# Nanobody design review: UPF0102 protein ENN18_05440

Target, the bacterial UPF0102 protein ENN18_05440 (possibly one domain of it): MDKILAGKKGEDLAIKFLKKAGYIILARNYRDSMGEVDIIAEEDGALVFIEVKSRGSLRYGDPKEAITAHKKRQLSRTALAFINKNGLFSQRARFDVVTIQFVGGQPQFELIKNAFDVSY

Starting nanobody: QVQLQESGGGLVQPGGSLRLSCAASGSTFNLSIMGWYRQDPGKGRELVALIFRGGLANYAGSVKGRFTISRDNAKNTVYLEMSSLKPEDTAVYYCNAGVYSDDYDPRTFWGQGTQVTVSS

Computed backbone of the complex, before any changes:
């Protein structure tokens, strides 16, 4: 309960942060047979697939290195399925990461645009 | 729980223009995607254009440069401005709308269609 509620609260705060940064939210907790994506949005003329992470899960390096090759492939397959389902083949797309850390009860966000390239 | 009503179809000469409209009613406040498909008798529906809530749009190659999709989120209405119409554009045009919520099975809705006929 508390872990699930804390995770949902973190995602809600990330969405609020993203909206202030000019993102228009299209979906949250998107899932299909290929996998799941935390947030799908539009920003700067691009379709953006977004993973939300706590900073504790990133302690071994920069955010790009904290996303495993397996996770990149899963996110890539899910994004391609979404693009194919909606006919968005000529649309610019990218993957972003939002990290969250609570410092003194206050959320601190880092937004990493183009966190990784599509992986097959 | 979402109903789509198309209008604006009709008979037009080659090179002419039409404006299609589709108004959504019911539980409409989370329409992430709206768009247009078209269908010839005996064939499947093909994508014409899609537009996301934030204005990001995608077009079939056969209509790019001639058709323009737009939406008015306050009215939950999508428009298709069709210009330089060709006999090949003759079809029943269907409005489509989709909701991507917290569930992985997004719900989609279809209008009943409006006929566009382009003939000399």
């Amino acid at each position: 309960m508390d872990k699930i509620l804390a995770g949902k609260k973190g995602e809600d705060l990330a969405i609020k942060f993203l909206k202030k940064a000019g993102y228009i939210i299209l979906a949250r907790n998107y899932r299909d047979s290929m996998g799941e994506v935390d947030i799908i949005a539009e920003e700067d003329g691009a379709l953006v697939f977004i993973e939300v992470k706590s900073r504790g899960s990133l302690r071994y390096g920069d955010p790009k290195e904290a996303i495993t090759a397996h996770k990149k492939r899963q996110l890539s397959r899910t994004a391609l399925a979404f693009i194919n389902k909606n006919g968005l083949f000529s649309q610019r797309a990218r993957f972003d990461v939002v990290t969250i850390q609570f410092v003194g009860g206050q959320p601190q966000f880092e937004l990493i645009k183009n966190a990784f390239d599509v992986s097959y | 729980q979402v109903q789509l009503q198309e209008s604006g179809g009709g008979l037009v000469q080659p090179g002419g223009s039409l404006r299609l409209s589709c108004a959504a009613s019911g539980s409409t406040f989370n329409l992430s995607i709206m768009g247009w498909y078209r269908q010839d008798p005996g064939k499947g529906r093909e994508l014409v254009a899609l537009i996301f809530r934030g204005g990001l749009a995608n077009y079939a190659g056969s209509v790019k440069g001639r058709f323009t999709i737009s939406r008015d989120n306050a009215k939950n209405t999508v428009y298709l401005e069709m210009s330089s119409l060709k006999p090949e554009d003759t079809a029943v045009y269907y409005c489509n709308a989709g909701v991507y919520s917290d569930d992985y099975d997004p719900r989609t809705f279809w209008g009943q269609g409006t006929q566009v006929t382009v003939s000399s």

The site comprised the target's strand residues I24–R28, Y30–D32, E42, A46 and L47, helix residues F82 and N86, and nearby loops, including G87–Q91. The starting binder's CDR1 reached target L26, its CDR2 lay around E42 and L88, and its CDR3 covered A27, R28, Y30, R31, F82 and N86.

All structures and binding outcomes here were computed, and none was tested experimentally. Numbering is sequential along each chain, rather than by an antibody scheme, and mutations always refer to the binder.

## 1. G54A, S101G and D102H

Predicted binding of the G54A/S101G/D102H mutant was severely impaired, and no reliable complex emerged. G54 had hydrogen-bonded through its backbone to target E42, S101 had grazed target R28, and D102 had formed a salt bridge with that arginine. Crowding at 54 or loss of the charge pair could have contributed, but this mutant could not separate them.

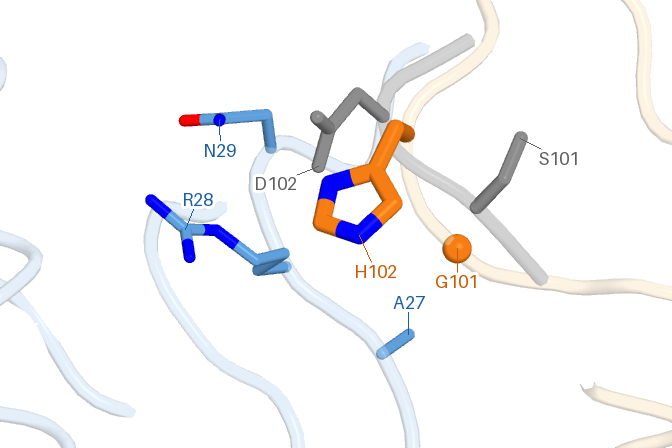
D102H and S101G near target A27, R28 and N29, with old side chains gray, new ones orange and target residues blue. The close-ups each come from a single predicted structure, whose polar contacts are dashed; some don't hold up in repeat predictions, and the text doesn't count them.

## 2. Y104F

The modelled grip of the Y104F mutant neither tightened nor loosened. Phenylalanine lay against target R31 as tyrosine had, suggesting that the hydroxyl was dispensable. Elsewhere, binder F52 picked up a contact with target L47. The starting design was retained.

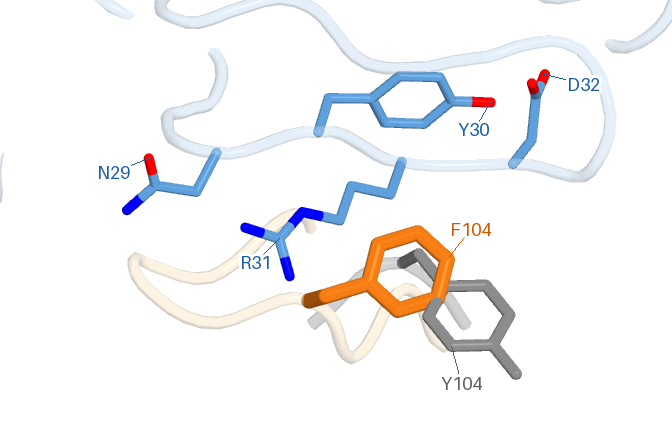
Y104F beside target N29, Y30, R31 and D32.

## 3. S32E

S32E was predicted to be highly unfavorable for binding, leaving the binder without a dependable placement. In CDR1, S32 had hydrogen-bonded to the backbone of target L26. Glutamate is longer, charged and unable to donate a hydrogen bond, so it probably fitted poorly this close to the strand.

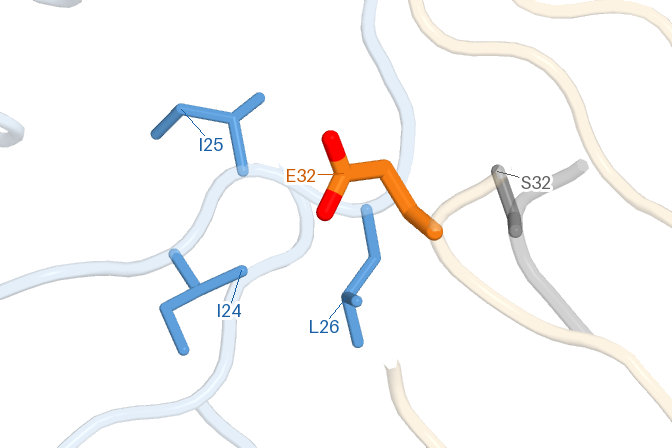
S32E near target I24, I25 and L26.

## 4. S101G

With S101G alone, the binder was expected to hold the target about as firmly. Both serine and glycine only brushed target R28. Binder A57 gained a backbone hydrogen bond to target Q91, while L56 lost its packing there. S101G was not kept, but its neutrality pointed to the other mutations as the likely trouble in mutant 1.

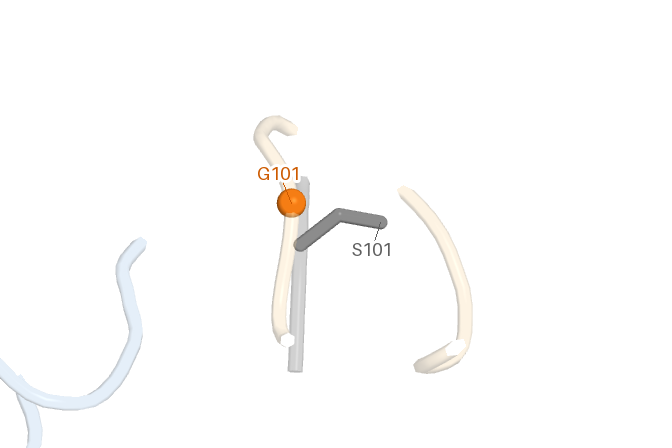
S101G, with no target residue near enough to be drawn.

## 5. F52R, R53K and G54N

Binding-wise, the F52R/R53K/G54N mutant was predicted to be far worse, with no credible docking arrangement. F52 had nestled among target L26, E42, F82 and L88, R53 had hydrogen-bonded to the backbone of target I25, and G54 had bonded to E42. Arginine in that mostly hydrophobic patch was one plausible cause, though all three CDR2 residues changed together.

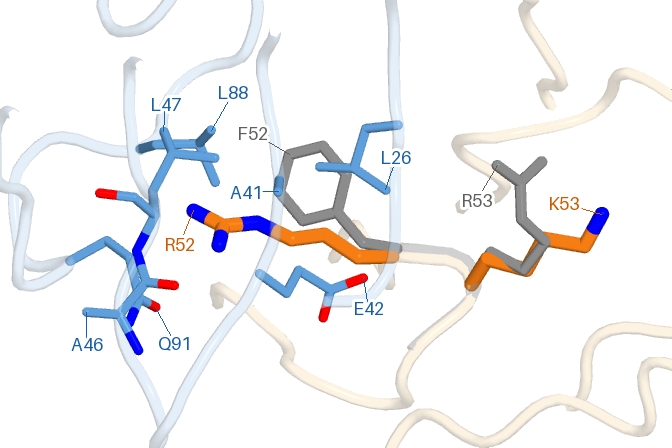
F52R and R53K laid onto the earlier design's pose, near target L26, E42, L47 and L88.

## 6. G54E

The predicted grip of the G54E mutant loosened drastically, and its position on the target became uncertain. G54 had bonded to target E42 through its backbone. Adding a side chain probably crowded or distorted this part of CDR2, and placing an acid beside another acid may have compounded the problem.

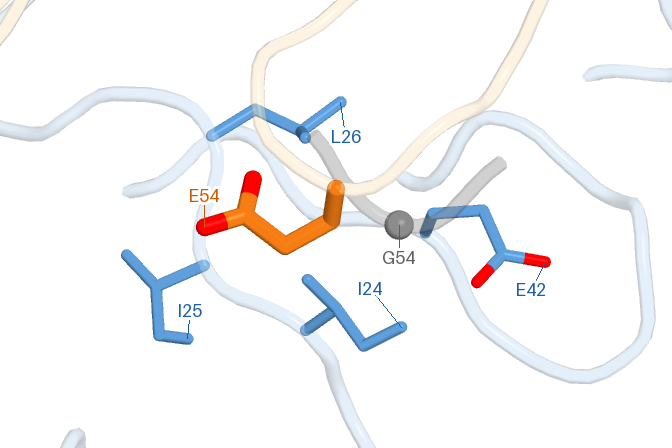
G54E near target I24, I25, L26 and E42.

## 7. G55Y, L56E and N58Y

Together, G55Y, L56E and N58Y were strongly unfavorable for predicted binding and gave no trustworthy complex. The backbones of G55 and L56 had bonded to target E42, with the leucine resting on target E42, G45, L47 and Q91. N58 had bonded to the target's G87 backbone and touched L88. Added bulk or a partly buried charge could have disrupted this stretch, but no single mutation could be blamed.

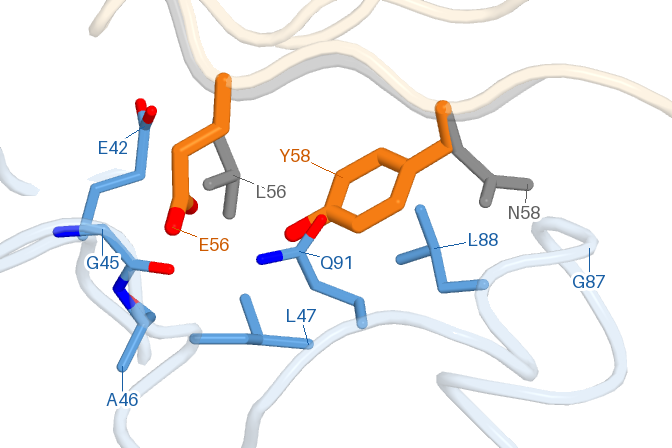
L56E and N58Y laid onto the earlier design's pose, near target E42, L47, G87, L88 and Q91.

## 8. F52L

With F52L, the binder held the target much more firmly in the prediction. Leucine kept the packing on target L26, E42 and L88 but no longer reached F82. The bond from binder A57 to target Q91 reappeared, although it had brought no benefit in mutant 4. The contacts alone did not explain the gain; perhaps a smaller hydrophobic side chain let CDR2 settle better. This became the best design so far.

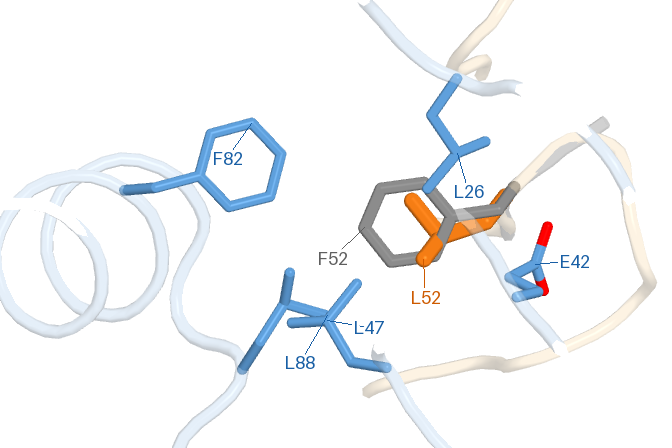
F52L among target L26, E42, L47, F82 and L88.

## 9. Y104D

Computed binding of the Y104D mutant was essentially unchanged. Aspartate gave up the tyrosine's packing on target R31 and made no lasting contact of its own, while binder D102 gained a salt bridge to target K8. Either the ring contributed little or the new charge pair offset its loss. Y104 stayed.

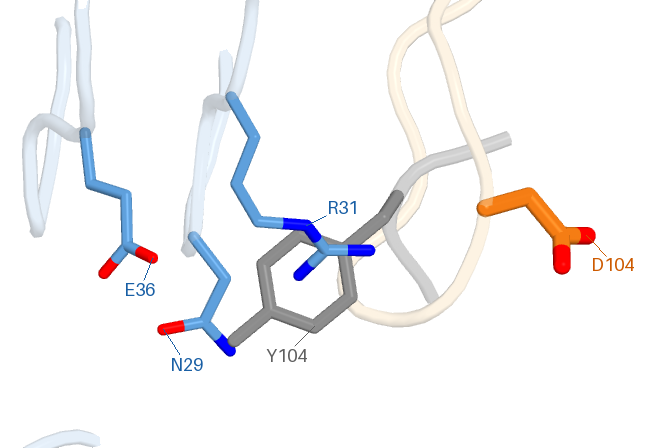
Y104D near target N29, R31 and E36.

## 10. L56V

The modelled grip of the L56V mutant loosened. Valine preserved the backbone hydrogen bond to target E42 and the contacts with G45 and Q91, but lost leucine's packing on E42, A46 and L47. The shorter side chain apparently could not span this surface, so L56 was retained.

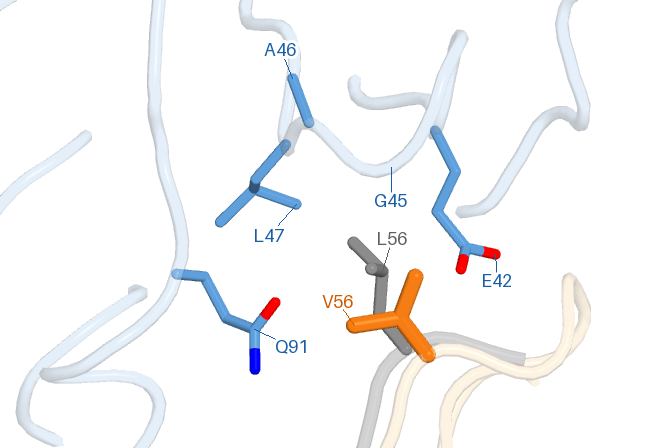
L56V beside target E42, G45, A46, L47 and Q91.

## 11. N58D, D102G and D103G

The combination of N58D, D102G and D103G was favorable for predicted binding. N58 had contacted target G87, whereas D58 packed on target L88 and S90 and hydrogen-bonded to Q91 and to both the backbone and side chain of S90. G102 gave up the salt bridge to target R28, only skimming R28 and N29. G103, replacing an aspartate with no stable contact, formed backbone-to-backbone hydrogen bonds with target N29 and R31.

Aspartate is a good hydrogen-bond acceptor, and the glycines may have let CDR3 approach the target's backbone, but their shares of the gain were unresolved. All three joined F52L in the best design so far.

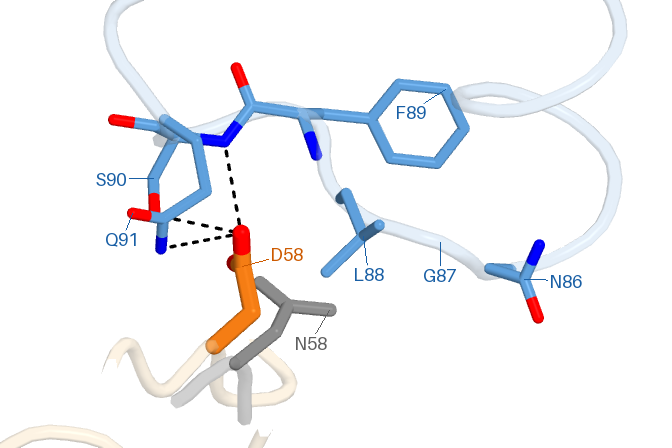
N58D beside the target's N86–Q91 segment, including L88 and S90.

## 12. Y100H

With Y100H, the binder was predicted to hold the target just as firmly. Histidine kept the packing on target Y30 and F82 and the hydrogen bond to N86, while trading packing on A27 for packing on N86. Binder S101 and G102 gained bonds to the target's R28 backbone, and binder S32 lost its bond to L26. A smaller polar ring seemed an adequate substitute, but was not adopted.

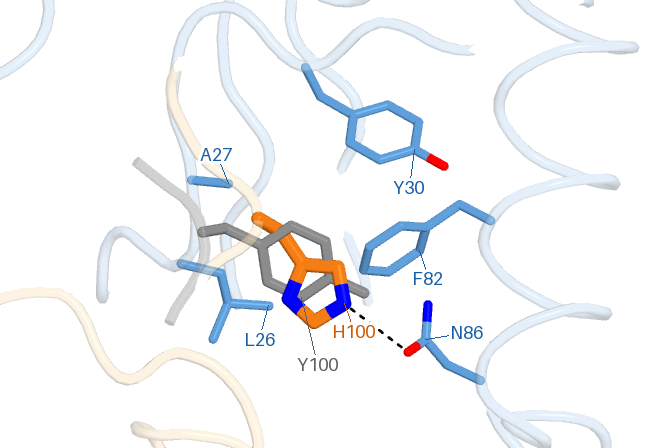
Y100H among target L26, A27, Y30, F82 and N86.

## 13. Y100K

Binding-wise, the Y100K mutant was predicted to be greatly impaired and could not be placed reliably. Tyrosine had lain against target A27, Y30 and F82 while bonding to N86. Since histidine was tolerated, the likely problem was exchanging a flat ring for a flexible, charged chain beside the target's aromatic residues.

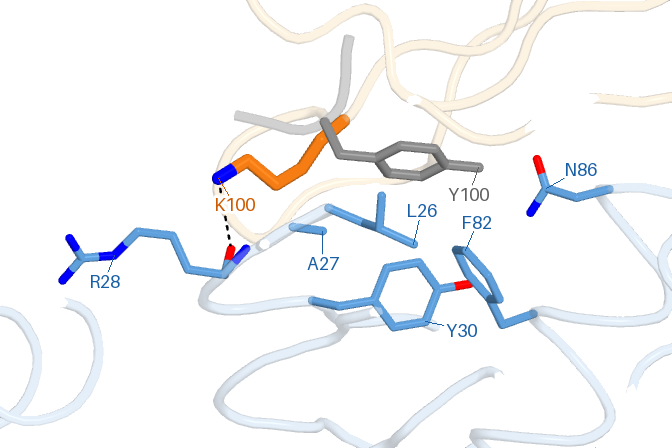
Y100K near target A27, R28, Y30, F82 and N86.

## 14. L50G, G54K and D105Y

The computed grip of the L50G/G54K/D105Y mutant weakened sharply, with no well-defined complex. L50 and D105 had made only glancing contacts with target N86 and K85, respectively, while G54 had bonded to target E42. Lysine's opposite charge to E42 did not rescue this combination. Losing G54 was again a suspect, although its effect was not isolated.

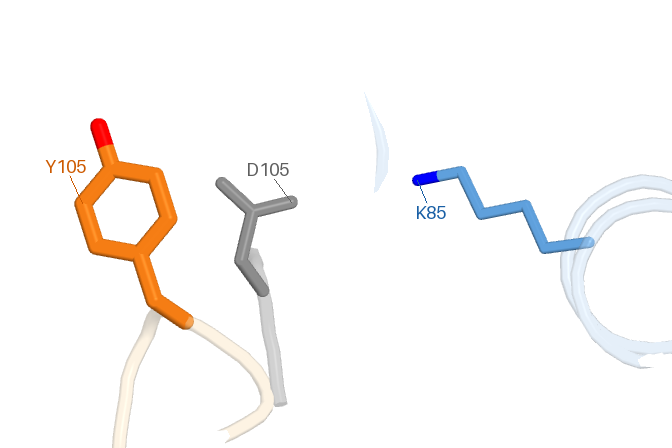
D105Y laid onto the earlier design's pose, near target K85.

## 15. S32E, D58M and G102L

S32E, D58M and G102L together were very unfavorable in the binding prediction, which settled on no convincing arrangement. S32 had bonded to and packed on target L26, and G102 had lightly touched target R28 and N29. Methionine could not be expected to reproduce D58's hydrogen bonds to target S90 and Q91. Because S32E alone had been so damaging earlier, this mutant said little about the other two mutations.

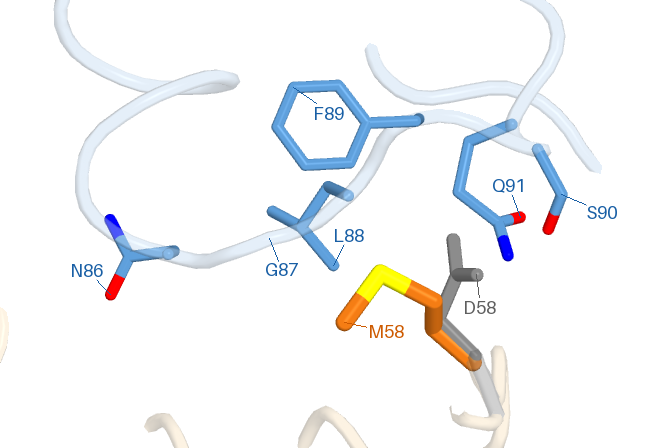
D58M laid onto the earlier design's pose, near target L88, S90 and Q91.

## 16. I33L

With I33L, the binder's expected hold on the target stayed about the same. Isoleucine in CDR1 had packed against target N86, which leucine only grazed. The exact shape of this hydrophobic side chain seemed to matter little, and I33 remained.

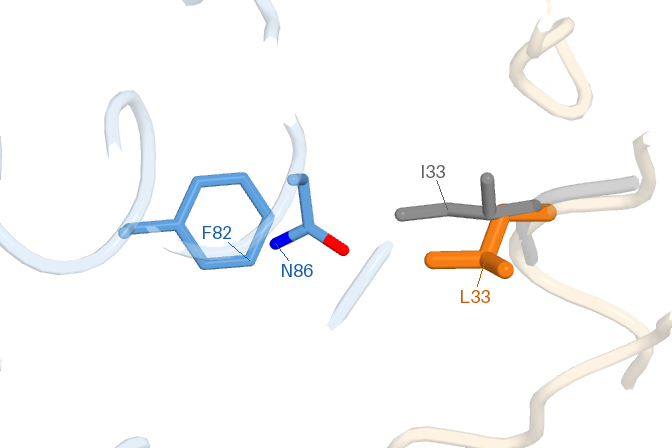
I33L near target F82 and N86.

## 17. G54W, D58L and S101D

Predicted binding of the G54W/D58L/S101D mutant was heavily impaired, and its docking was unresolved. Tryptophan added a bulky ring where G54 had bonded to target E42, and leucine removed the carboxylate that had engaged target S90 and Q91. S101 had made no persistent contact. The first two mutations were the likelier causes, though neither was tried alone.

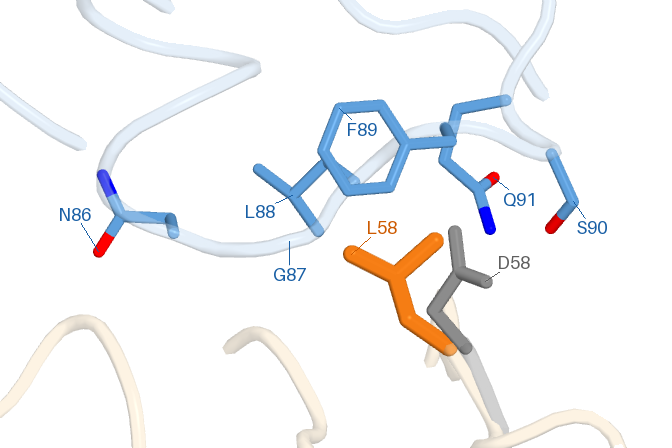
D58L laid onto the earlier design's pose, near target L88, S90 and Q91.

## 18. G98I

The modelled grip of the G98I mutant tightened. Glycine at the base of CDR3 had no regular contact with the target, and isoleucine only just reached target N86. So slight a contact hardly explained the gain; the branched side chain may instead have steadied the loop. G98I was carried into the best design so far.

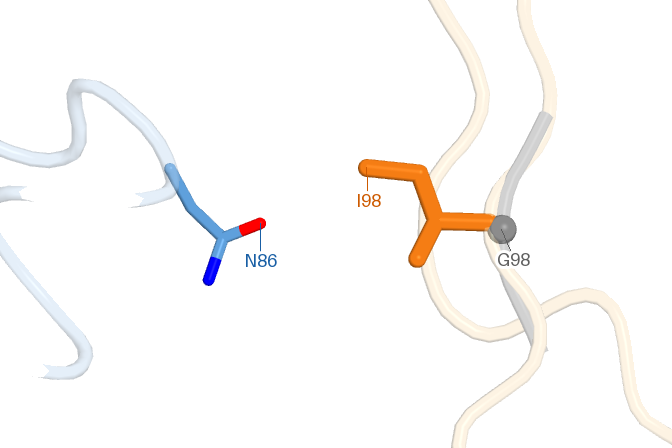
G98I near target N86.

## 19. Y104W

Y104W was neutral for predicted binding. Tryptophan kept the tyrosine's packing on target R31 and D32 and extended it to target S33. As with phenylalanine and aspartate, changing this side chain made little difference, suggesting a permissive position. Y104 was kept.

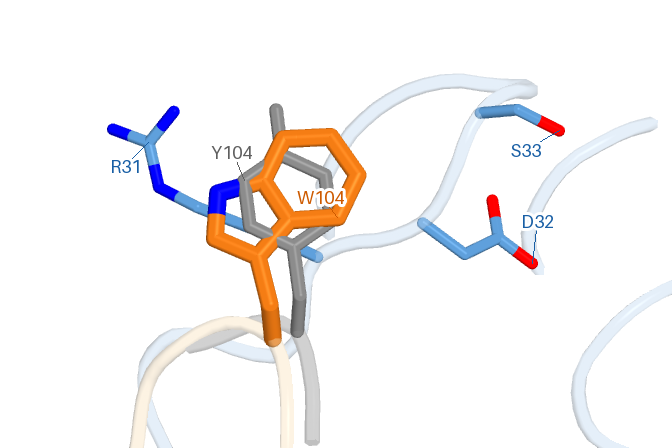
Y104W beside target R31, D32 and S33.

## The final design and what the target favors

The best design overall was mutant 18, carrying F52L, N58D, G98I, D102G and D103G. It was predicted to bind far better than the starting nanobody, with a confidently modelled interface.

Final sequence: QVQLQESGGGLVQPGGSLRLSCAASGSTFNLSIMGWYRQDPGKGRELVALILRGGLADYAGSVKGRFTISRDNAKNTVYLEMSSLKPEDTAVYYCNAIVYSGGYDPRTFWGQGTQVTVSS

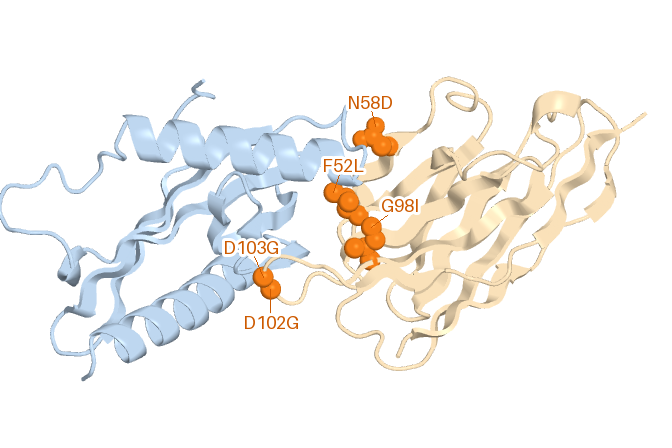
The final complex, with the target pale blue, the binder pale orange and side chains that differ from the start as orange spheres.

The predictions favored an interface centered on CDR2, with the backbone of binder residues 53–56 hydrogen-bonding to target E42. Leucine was preferred to phenylalanine at 52, against target L26 and L88, and to valine at 56, across target E42, G45 and A46. Aspartate at 58 engaged target S90 and Q91, although its benefit was seen only together with glycines at 102 and 103.

In CDR3, the predictions favored a hydrogen-bonding ring at 100, tyrosine or histidine, against target Y30, F82 and N86, and isoleucine over glycine at 98. G103 paired with the target's backbone at N29 and R31, and the best design did without the salt bridge to target R28. Binder positions 33, 101 and 104 tolerated the single substitutions tried.

The predictions argued against glutamate in place of the binder's small, hydrogen-bonding S32, valine at 56 and lysine at 100. They also favored leaving G54 alone: every mutant that replaced it lost a reliable modelled complex, though only G54E was tried by itself.